# Designing a minibinder for a bacterial cupin

A histidine sits in a loop of this bacterial cupin, among lysines and glutamates and near a stretch of hydrophobic strand residues. Its ring can both pack against a side chain and form hydrogen bonds. Our 66-residue minibinder meets this site mainly through its third helix.

Target sequence: MQTASFYNDLKFSEESVVITPMLESDFGKEIRIAFKEGQIMKEHKTKFPITVMTLRGSIEFGVGERKVILNEGDVIALEGNVMHELKALAESVVRLSLHKGDSVARVKGVLKL

Starting binder: GLSVEDYLDVEDEEEFQRLLRQMKREVRREERRVGRRGSSPELREMRQDLHQARFMLFVNFGAPDQ

Predicted complex (target, then binder):
């Protein structure tokens, strides 16, 4: 059993978003991203499916040409390899949940020996 | 120079790490150009891109920065 609190030791930086791994398990990762107003994560994709929840503040979430506003308590789900970007409309705290499949199967594919 | 866009389709961890090392070299070169206490819009963006690339390494490969 593992636990983490997304508000403990919360820090923001003028230089960049602050990315903190909160918890890692066999089935995924929980990551905190702290944004000052106007900070962005440029368009990218993740290999695994994700959910993104705004815990505090407001996020403009982009997928292709579509933009969606994720206010406090809002969540979006994306399949793996879907391009997306984030922009903080206010000082924000975001929960990123990475949803992995069976990690044993992935390790077996790599080892092959 | 390298930016986050250059990492979008990299599926091999070793290749990703190689590009990350190249990005680190570019950041250090720009740091030398502007001086120890210097700054530039280019250096700030390069550092932000490096930071995001490290995030991508972690989420896609579960690997530490080398």
């Amino acid at each position: 059993m593992q636990t983490a609190s997304f508000y403990n030791d919360l820090k923001f930086s003028e230089e960049s978003v602050v990315i903190t791994p909160m918890l890692e398990s066999d089935f995924g990762k929980e990551i905190r991203i702290a944004f000052k107003e106007g900070q962005i994560m440029k368009e990218h994709k993740t290999k695994f499916p994700i959910t993104v929840m705004t815990l505090r503040g407001s996020i403009e979430f982009g997928v292709g040409e579509r933009k969606v506003i994720l206010n406090e308590g809002d969540v979006i789900a994306l399949e793996g390899n879907v391009m997306h970007e984030l922009k903080a409309l206010a000082e924000s705290v975001v929960r990123l949940s990475l949803h992995k499949g069976d990690s044993v199967a992935r390790v077996k594919g790599v080892l092959k020996l | 120079g390298l930016s986050v866009e250059d990492y979008l389709d990299v599926e091999d961890e070793e290749e990703f790490q190689r590009l990350l090392r190249q990005m680190k070299r570019e950041v250090r070169r720009e740091e030398r150009r502007v001086g120890r206490r210097g700054s530039s819009p280019e250096l700030r963006e390069m550092r932000q891109d490096l930071h995001q690339a490290r995030f991508m390494l972690f989420v896609n490969f579960g690997a530490p920065d080398q």

All structures and rankings here are computed predictions, with nothing measured. Each step alters the parent, meaning the best design so far. Changes always refer to the binder, and target residues are marked as such.

## Step 1: R44K + D49Q

Problem: In helix 3, R44 forms a salt bridge with target E15 and hydrogen bonds to the backbone of target E14, while D49 pairs with target K42. Can lysine and glutamine stand in?

Solution: The variant ranks far lower and is dropped. K44 only grazes target E15, as Q49 does target K42. Lost charge pairing is the likely cost, though neither change is tested alone.

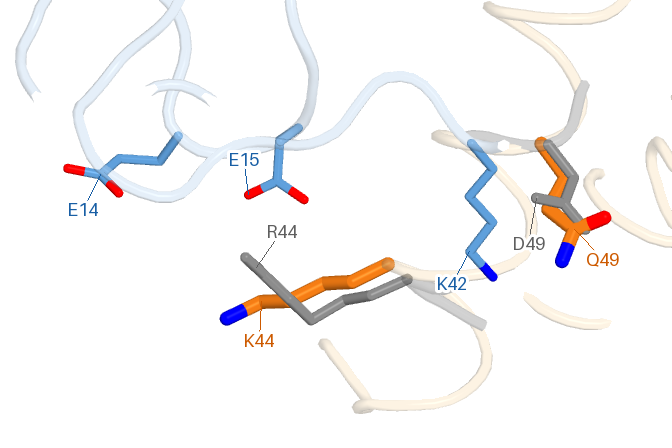
R44K + D49Q beside target E14, E15 and K42, with old side chains gray, new ones orange and target residues blue. Here and below, any dashes link polar atoms that lie close in one sampled model; the text goes by what most predictions agree on, which may be fewer bonds.

## Step 2: D9N + H51N

Problem: Loop residue D9 forms a salt bridge with target K45. H51, in helix 3, rests on target S16 and hydrogen bonds to the backbone of target V17. What if both become asparagine?

Solution: This design ranks higher and becomes the parent. N9 hydrogen bonds to target K45, and N51 keeps the backbone bond. Binder R47 gains a salt bridge with target E15, and binder Q48 meets target S16, so a smaller residue at 51 may let the helix settle closer.

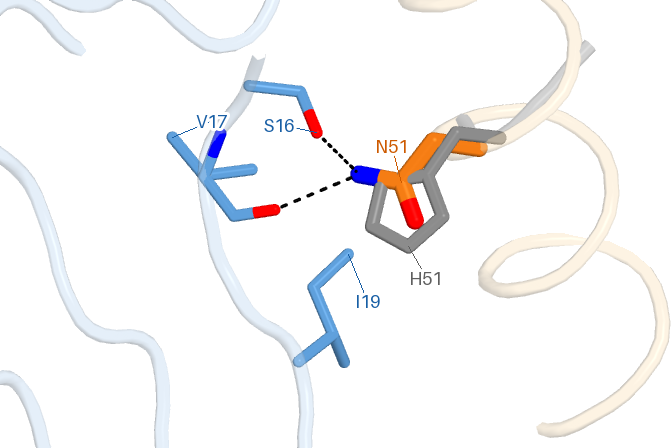
H51N with target S16, V17 and I19.

## Step 3: F55Y + G62Q

Problem: F55, in helix 3, lies against target I19, M41 and L96, while loop residue G62 brushes target K29. What do larger, more polar replacements do?

Solution: The ranking holds about level, and the parent stays. Y55 keeps those contacts and adds target H44, while Q62 only skims target K29 and K100. Binder V59 trades target L98 for T46. The site seems to tolerate the hydroxyl.

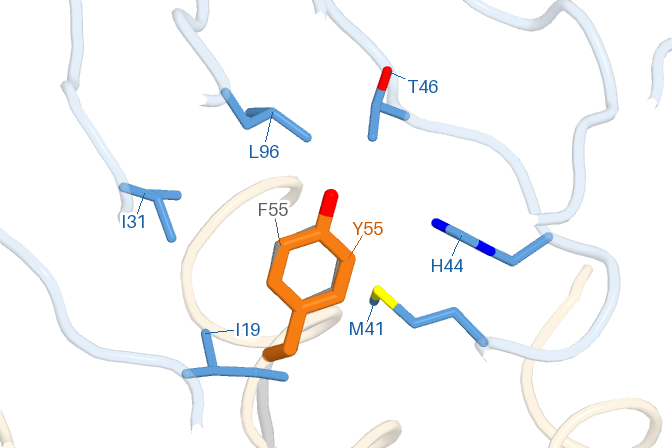
F55Y among target I19, I31, M41, H44, T46 and L96.

## Step 4: N51W

Problem: N51 hydrogen bonds to the backbone of target V17. How does tryptophan fare here?

Solution: It ranks far lower, so N51 stays. W51 packs against and bonds to target S16, but the bond to target V17 disappears, as does binder Q48's bond to the backbone of target E15. The bulky ring probably disrupts this close approach to the backbone.

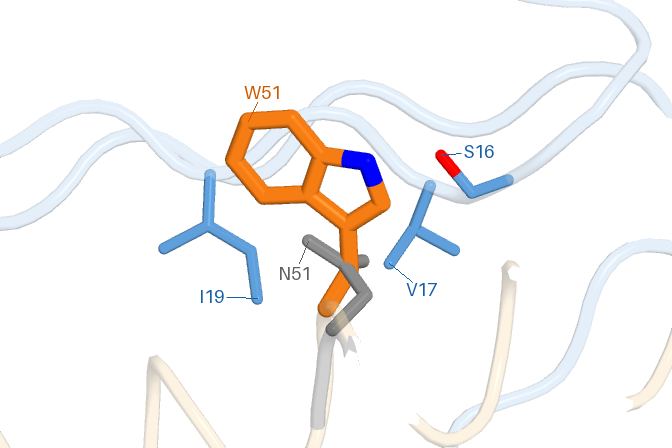
N51W with target S16, V17 and I19.

## Step 5: L8K + V59Y + G62Q

Problem: L8, in helix 1, sits against target H44 and M83. V59, in helix 3, touches target L98, and G62 grazes target K29. What happens with longer side chains at all three?

Solution: The combination ranks far lower and is discarded. K8 pairs with target E43 but leaves target H44, Y59 spreads across target I31, T46, I50, L96 and L98, and Q62 bonds to target K100. Meanwhile, binder F55 loses target L96 and binder N9 loses its bond to target K45. The new contacts may come at the expense of better ones.

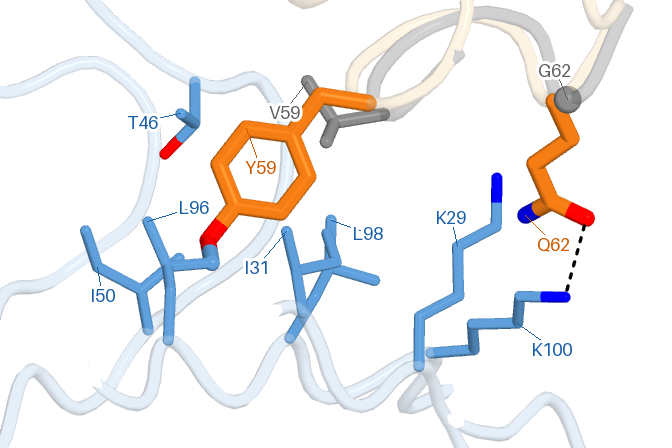
V59Y + G62Q with target K29, I31, T46, I50, L96, L98 and K100.

## Step 6: L8V + R44A + F58Y

Problem: L8 contacts target H44 and M83, and R44 now hardly reaches target E15. F58, in helix 3, covers target P21, K29 and I31. How do two trims and an added hydroxyl rank?

Solution: About the same, so the parent is kept. V8 retains leucine's partners, A44 has no lasting contact, and Y58 adds packing and a hydrogen bond with target E24. Each change may be neutral, or small effects may cancel.

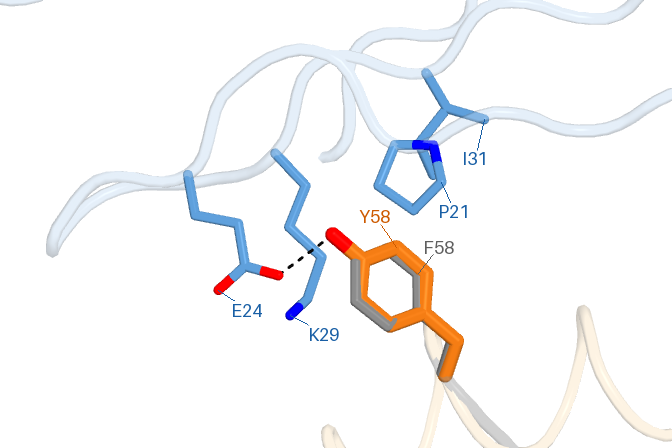
F58Y with target P21, E24, K29 and I31.

## Step 7: E11M

Problem: Loop residue E11 makes no stable contact with the target. Does a methionine here matter?

Solution: It ranks lower, and E11 stays. M11 makes no stable contact either, so the contacts leave this result unexplained.

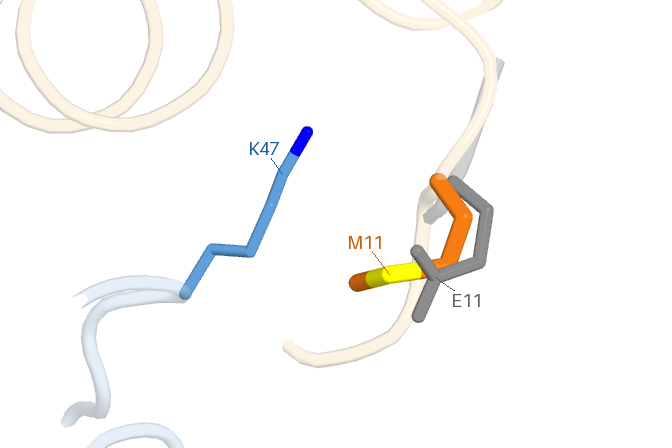
E11M with target K47.

## Step 8: L19A + N60Q

Problem: L19, in helix 2, has no regular target partner. N60, in helix 3, hydrogen bonds with target K47, using backbone atoms on both sides. What comes of shortening one and lengthening the other?

Solution: The pair ranks far lower and is not kept. Q60 still bonds to the backbone of target K47, but its own backbone's bond is gone. A19 stays off the target, although it could loosen the binder's internal packing. Either change might be responsible.

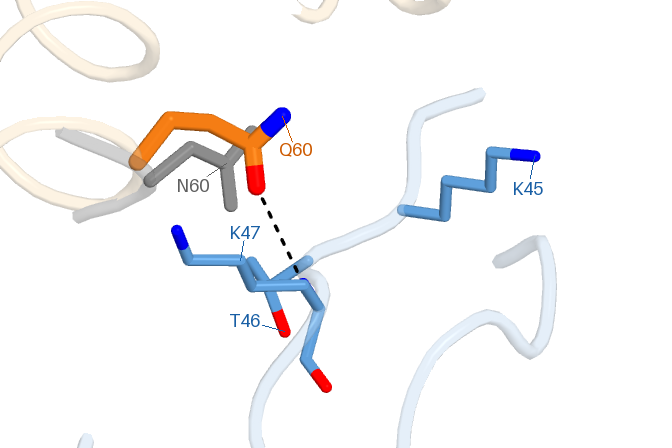
N60Q with target K45, T46 and K47.

## Step 9: L8G

Problem: L8 leans on target H44 and M83. What if its side chain is removed?

Solution: Glycine ranks lower, so leucine remains. G8 only brushes target K45 and M83, and binder R47 loses target E15, although binder V4 picks up target K42. Lost hydrophobic packing and a more flexible helix are both plausible causes.

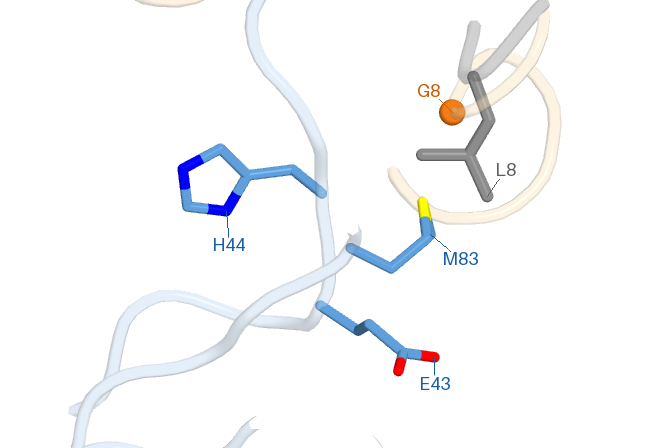
L8G with target E43, H44 and M83.

## Step 10: E42R

Problem: E42, in helix 3, has no lasting target contact. What does reversing its charge do?

Solution: The ranking hardly moves, and the parent stays. R42 finds no partner either, which suggests that this charge matters little to the interface.

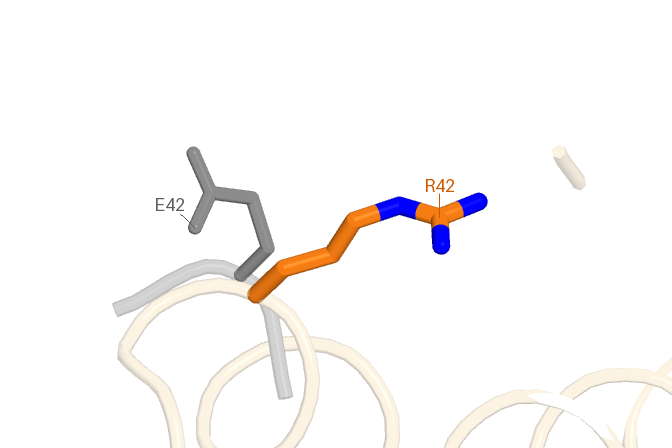
E42R, with no target residue close enough to draw.

## Step 11: N9Q

Problem: N9 hydrogen bonds to target K45. How does a longer amide compare?

Solution: It ranks about level, and N9 is retained. Q9 scarcely reaches target K45, so that hydrogen bond appears to contribute little.

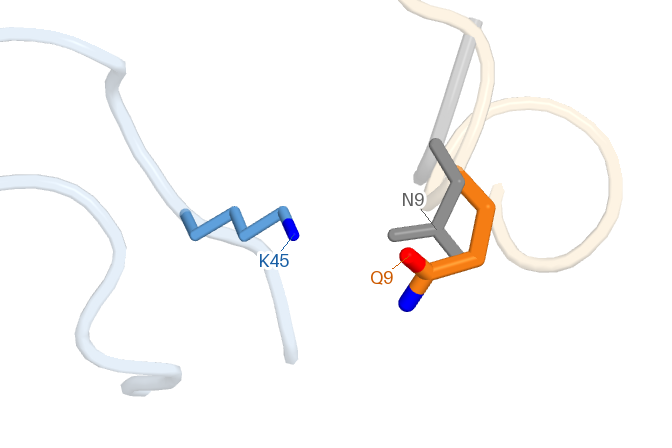
N9Q with target K45.

## Step 12: Q48R + F58Y + P64R

Problem: Q48, in helix 3, bonds to the backbone of target E15 and touches target S16. F58 covers target P21, K29 and I31, while loop residue P64 has no stable partner. What do two arginines and a tyrosine bring?

Solution: The trio ranks higher and is carried forward. R48 keeps glutamine's contacts and also lies along target E15. Y58 adds packing and a hydrogen bond with target E24, and R64 grazes target P21 and E24. Positive charge near these glutamates may help, as may the extra packing, but no single change can take the credit.

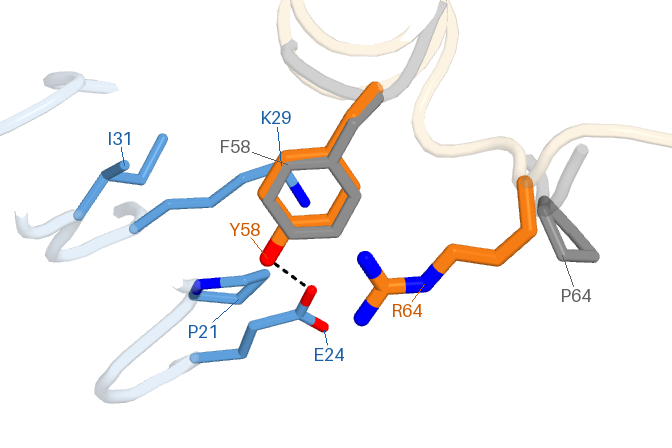
F58Y + P64R with target P21, E24, K29 and I31.

## Step 13: R48T + Q52I + N60Q

Problem: R48 contacts target E15 and S16, and N60 bonds to target K47. Between them, Q52 packs against target M41 and K42, bonding to the latter's backbone and to target H44. How do threonine at 48, isoleucine at 52 and glutamine at 60 fare?

Solution: They rank lower, leaving the parent in place. T48 shifts to target V17, and Q60 still engages target K47. I52 touches target M41 and H44, but its side chain cannot hydrogen bond, and binder F55 loses those same partners. Disturbing this central cluster probably contributes.

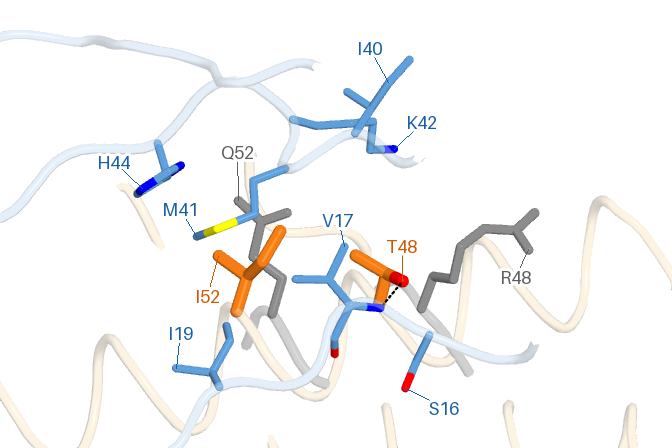
R48T + Q52I with target S16, V17, M41, K42 and H44.

## Step 14: R48Q + M56A + Y58F

Problem: R48 lies along target E15 and S16, M56 in helix 3 rests on target H44, and Y58 bonds to target E24. What if two reversions accompany an alanine at 56?

Solution: The result ranks lower and is set aside. Q48 keeps the backbone bond to target E15 but not the packing, F58 lacks the bond to target E24, and both A56 and binder F55 lose target H44. Uncovering the histidine may add to any cost of the reversions.

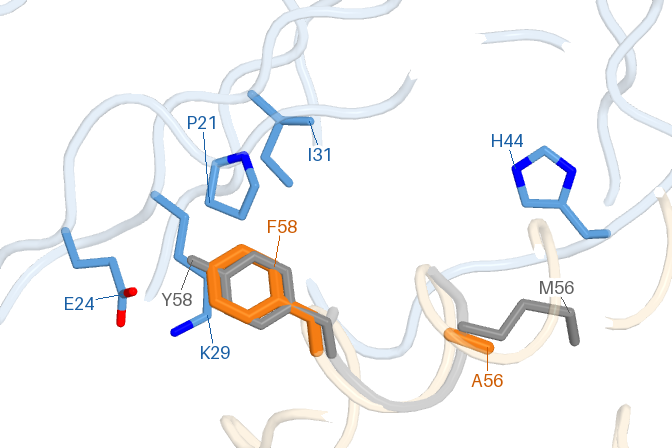
M56A + Y58F with target P21, E24, K29, I31 and H44.

## Step 15: E5D + E11A + R48L

Problem: Neither E5, in helix 1, nor E11 has a stable target contact, whereas R48 bonds to the backbone of target E15. How does leucine at 48 do alongside two shorter side chains?

Solution: This variant ranks lower, and the parent stands. L48 merely brushes target S16, while D5 and A11 remain unengaged. Losing arginine's contacts is a likely cause, though step 7 shows that replacing E11 can hurt by itself.

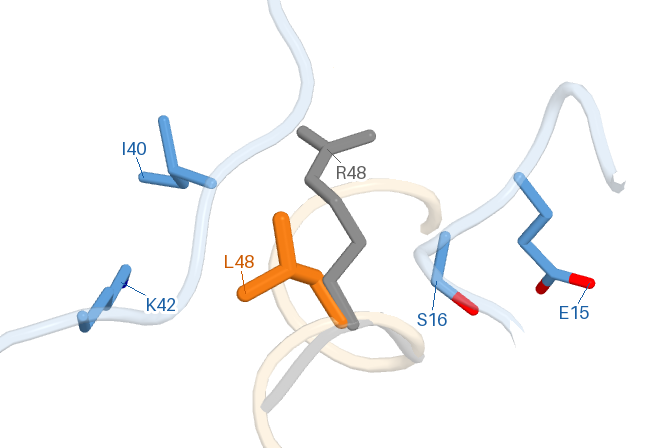
R48L with target E15, S16, I40 and K42.

## Step 16: Y7F

Problem: Y7, in helix 1, has no persistent target contact. Does removing its hydroxyl make a difference?

Solution: The design ranks higher and becomes the parent. F7 has no persistent target contact either, so the contacts offer no explanation. The effect may lie within the binder's own fold.

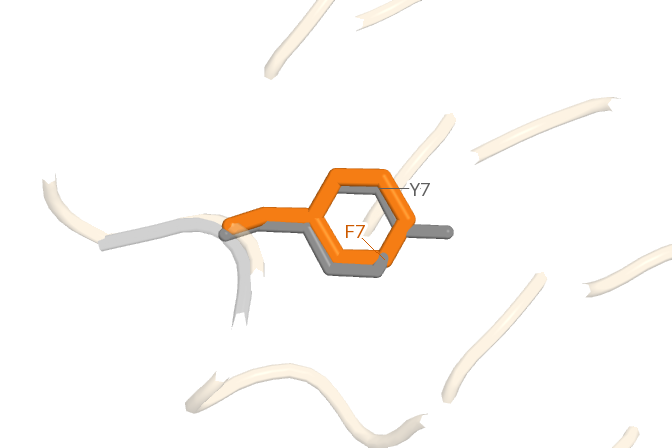
Y7F, with no target residue near enough to show.

## Step 17: Y58R + N60Y

Problem: Y58 packs against target P21, E24, K29 and I31, and N60 hydrogen bonds with target K47. What happens with arginine at 58 and tyrosine at 60?

Solution: The pair ranks far lower and is dropped. The binder cannot be placed reliably on the target, so its new contacts are unknown. Losing the ring at 58, crowding position 60, or both could be to blame.

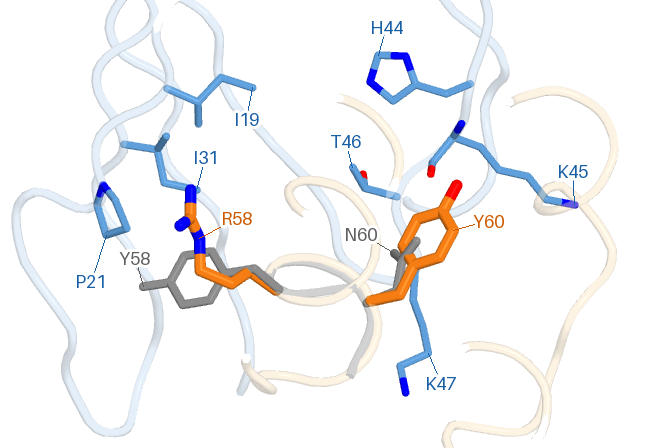
Y58R + N60Y laid onto the parent's pose, with target I19, P21, I31, H44, K45, T46 and K47.

## Step 18: R48Q + D49S + V59T

Problem: R48 contacts target E15 and S16, D49 forms a salt bridge with target K42, and V59 touches target T46 and L98. How do neutral, polar replacements compare?

Solution: They rank lower, so the parent stays. Q48 gives up packing against target E15, S49 barely reaches target K42, and T59 keeps only target L98. Binder V4 also loses target K42. The broken salt bridge echoes step 1 and may contribute, though again it is not isolated.

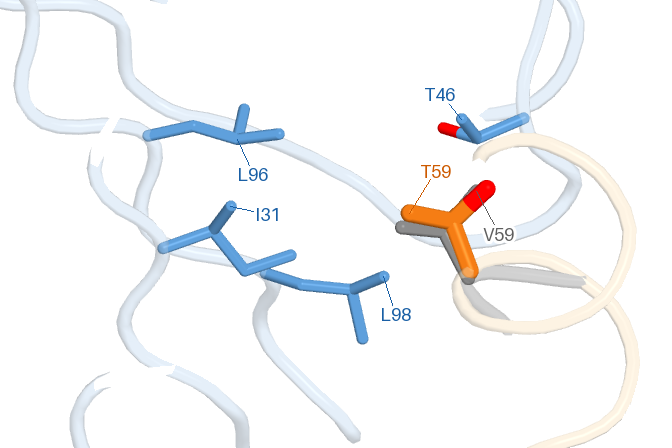
V59T with target I31, T46, L96 and L98.

## The final design: Y7F + D9N + Q48R + H51N + F58Y + P64R

The best design combines the changes from steps 2, 12 and 16. It ranks far higher than the start, and its interface is predicted with confidence.

Final binder: GLSVEDFLNVEDEEEFQRLLRQMKREVRREERRVGRRGSSPELREMRRDLNQARFMLYVNFGARDQ

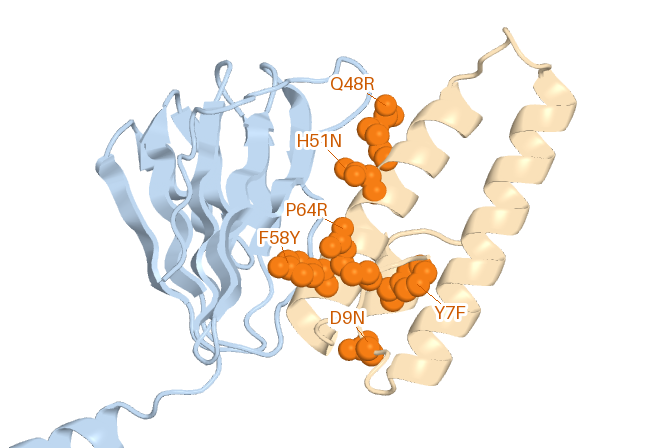
The final complex, with the target pale blue, the binder pale orange and side chains that differ from the start as orange spheres.

## What this target wants from a binder

The predictions favor a helix that is polar along one stretch and hydrophobic along the next. In the polar stretch, binder R47 and R48 meet target E15, while the acidic E45 and D49 pair with target K42. Amides at binder positions 51, 52 and 60 bond to the backbone of target V17, K42 and K47, respectively.

In the hydrophobic stretch, the favored designs have aromatic rings at binder positions 55 and 58 and a compact valine at 59, together covering target I19, P21, I31, M41, L96 and L98. Tyrosine at 58 can hydrogen bond to target E24, but that bond is absent from the final model. Binder L8, Q52, F55 and M56 surround target H44, and position 8 appears to suit a branched hydrophobic side chain.

The predictions argue most directly against tryptophan at binder position 51, glycine at 8 and methionine at 11. Less certainly, because the changes come in groups, they disfavor removing the acid at 49, putting hydrophobic residues at 48 or 52, and enlarging 59 or 60. They also favor phenylalanine over tyrosine at 7, so positions without target contacts deserve attention too.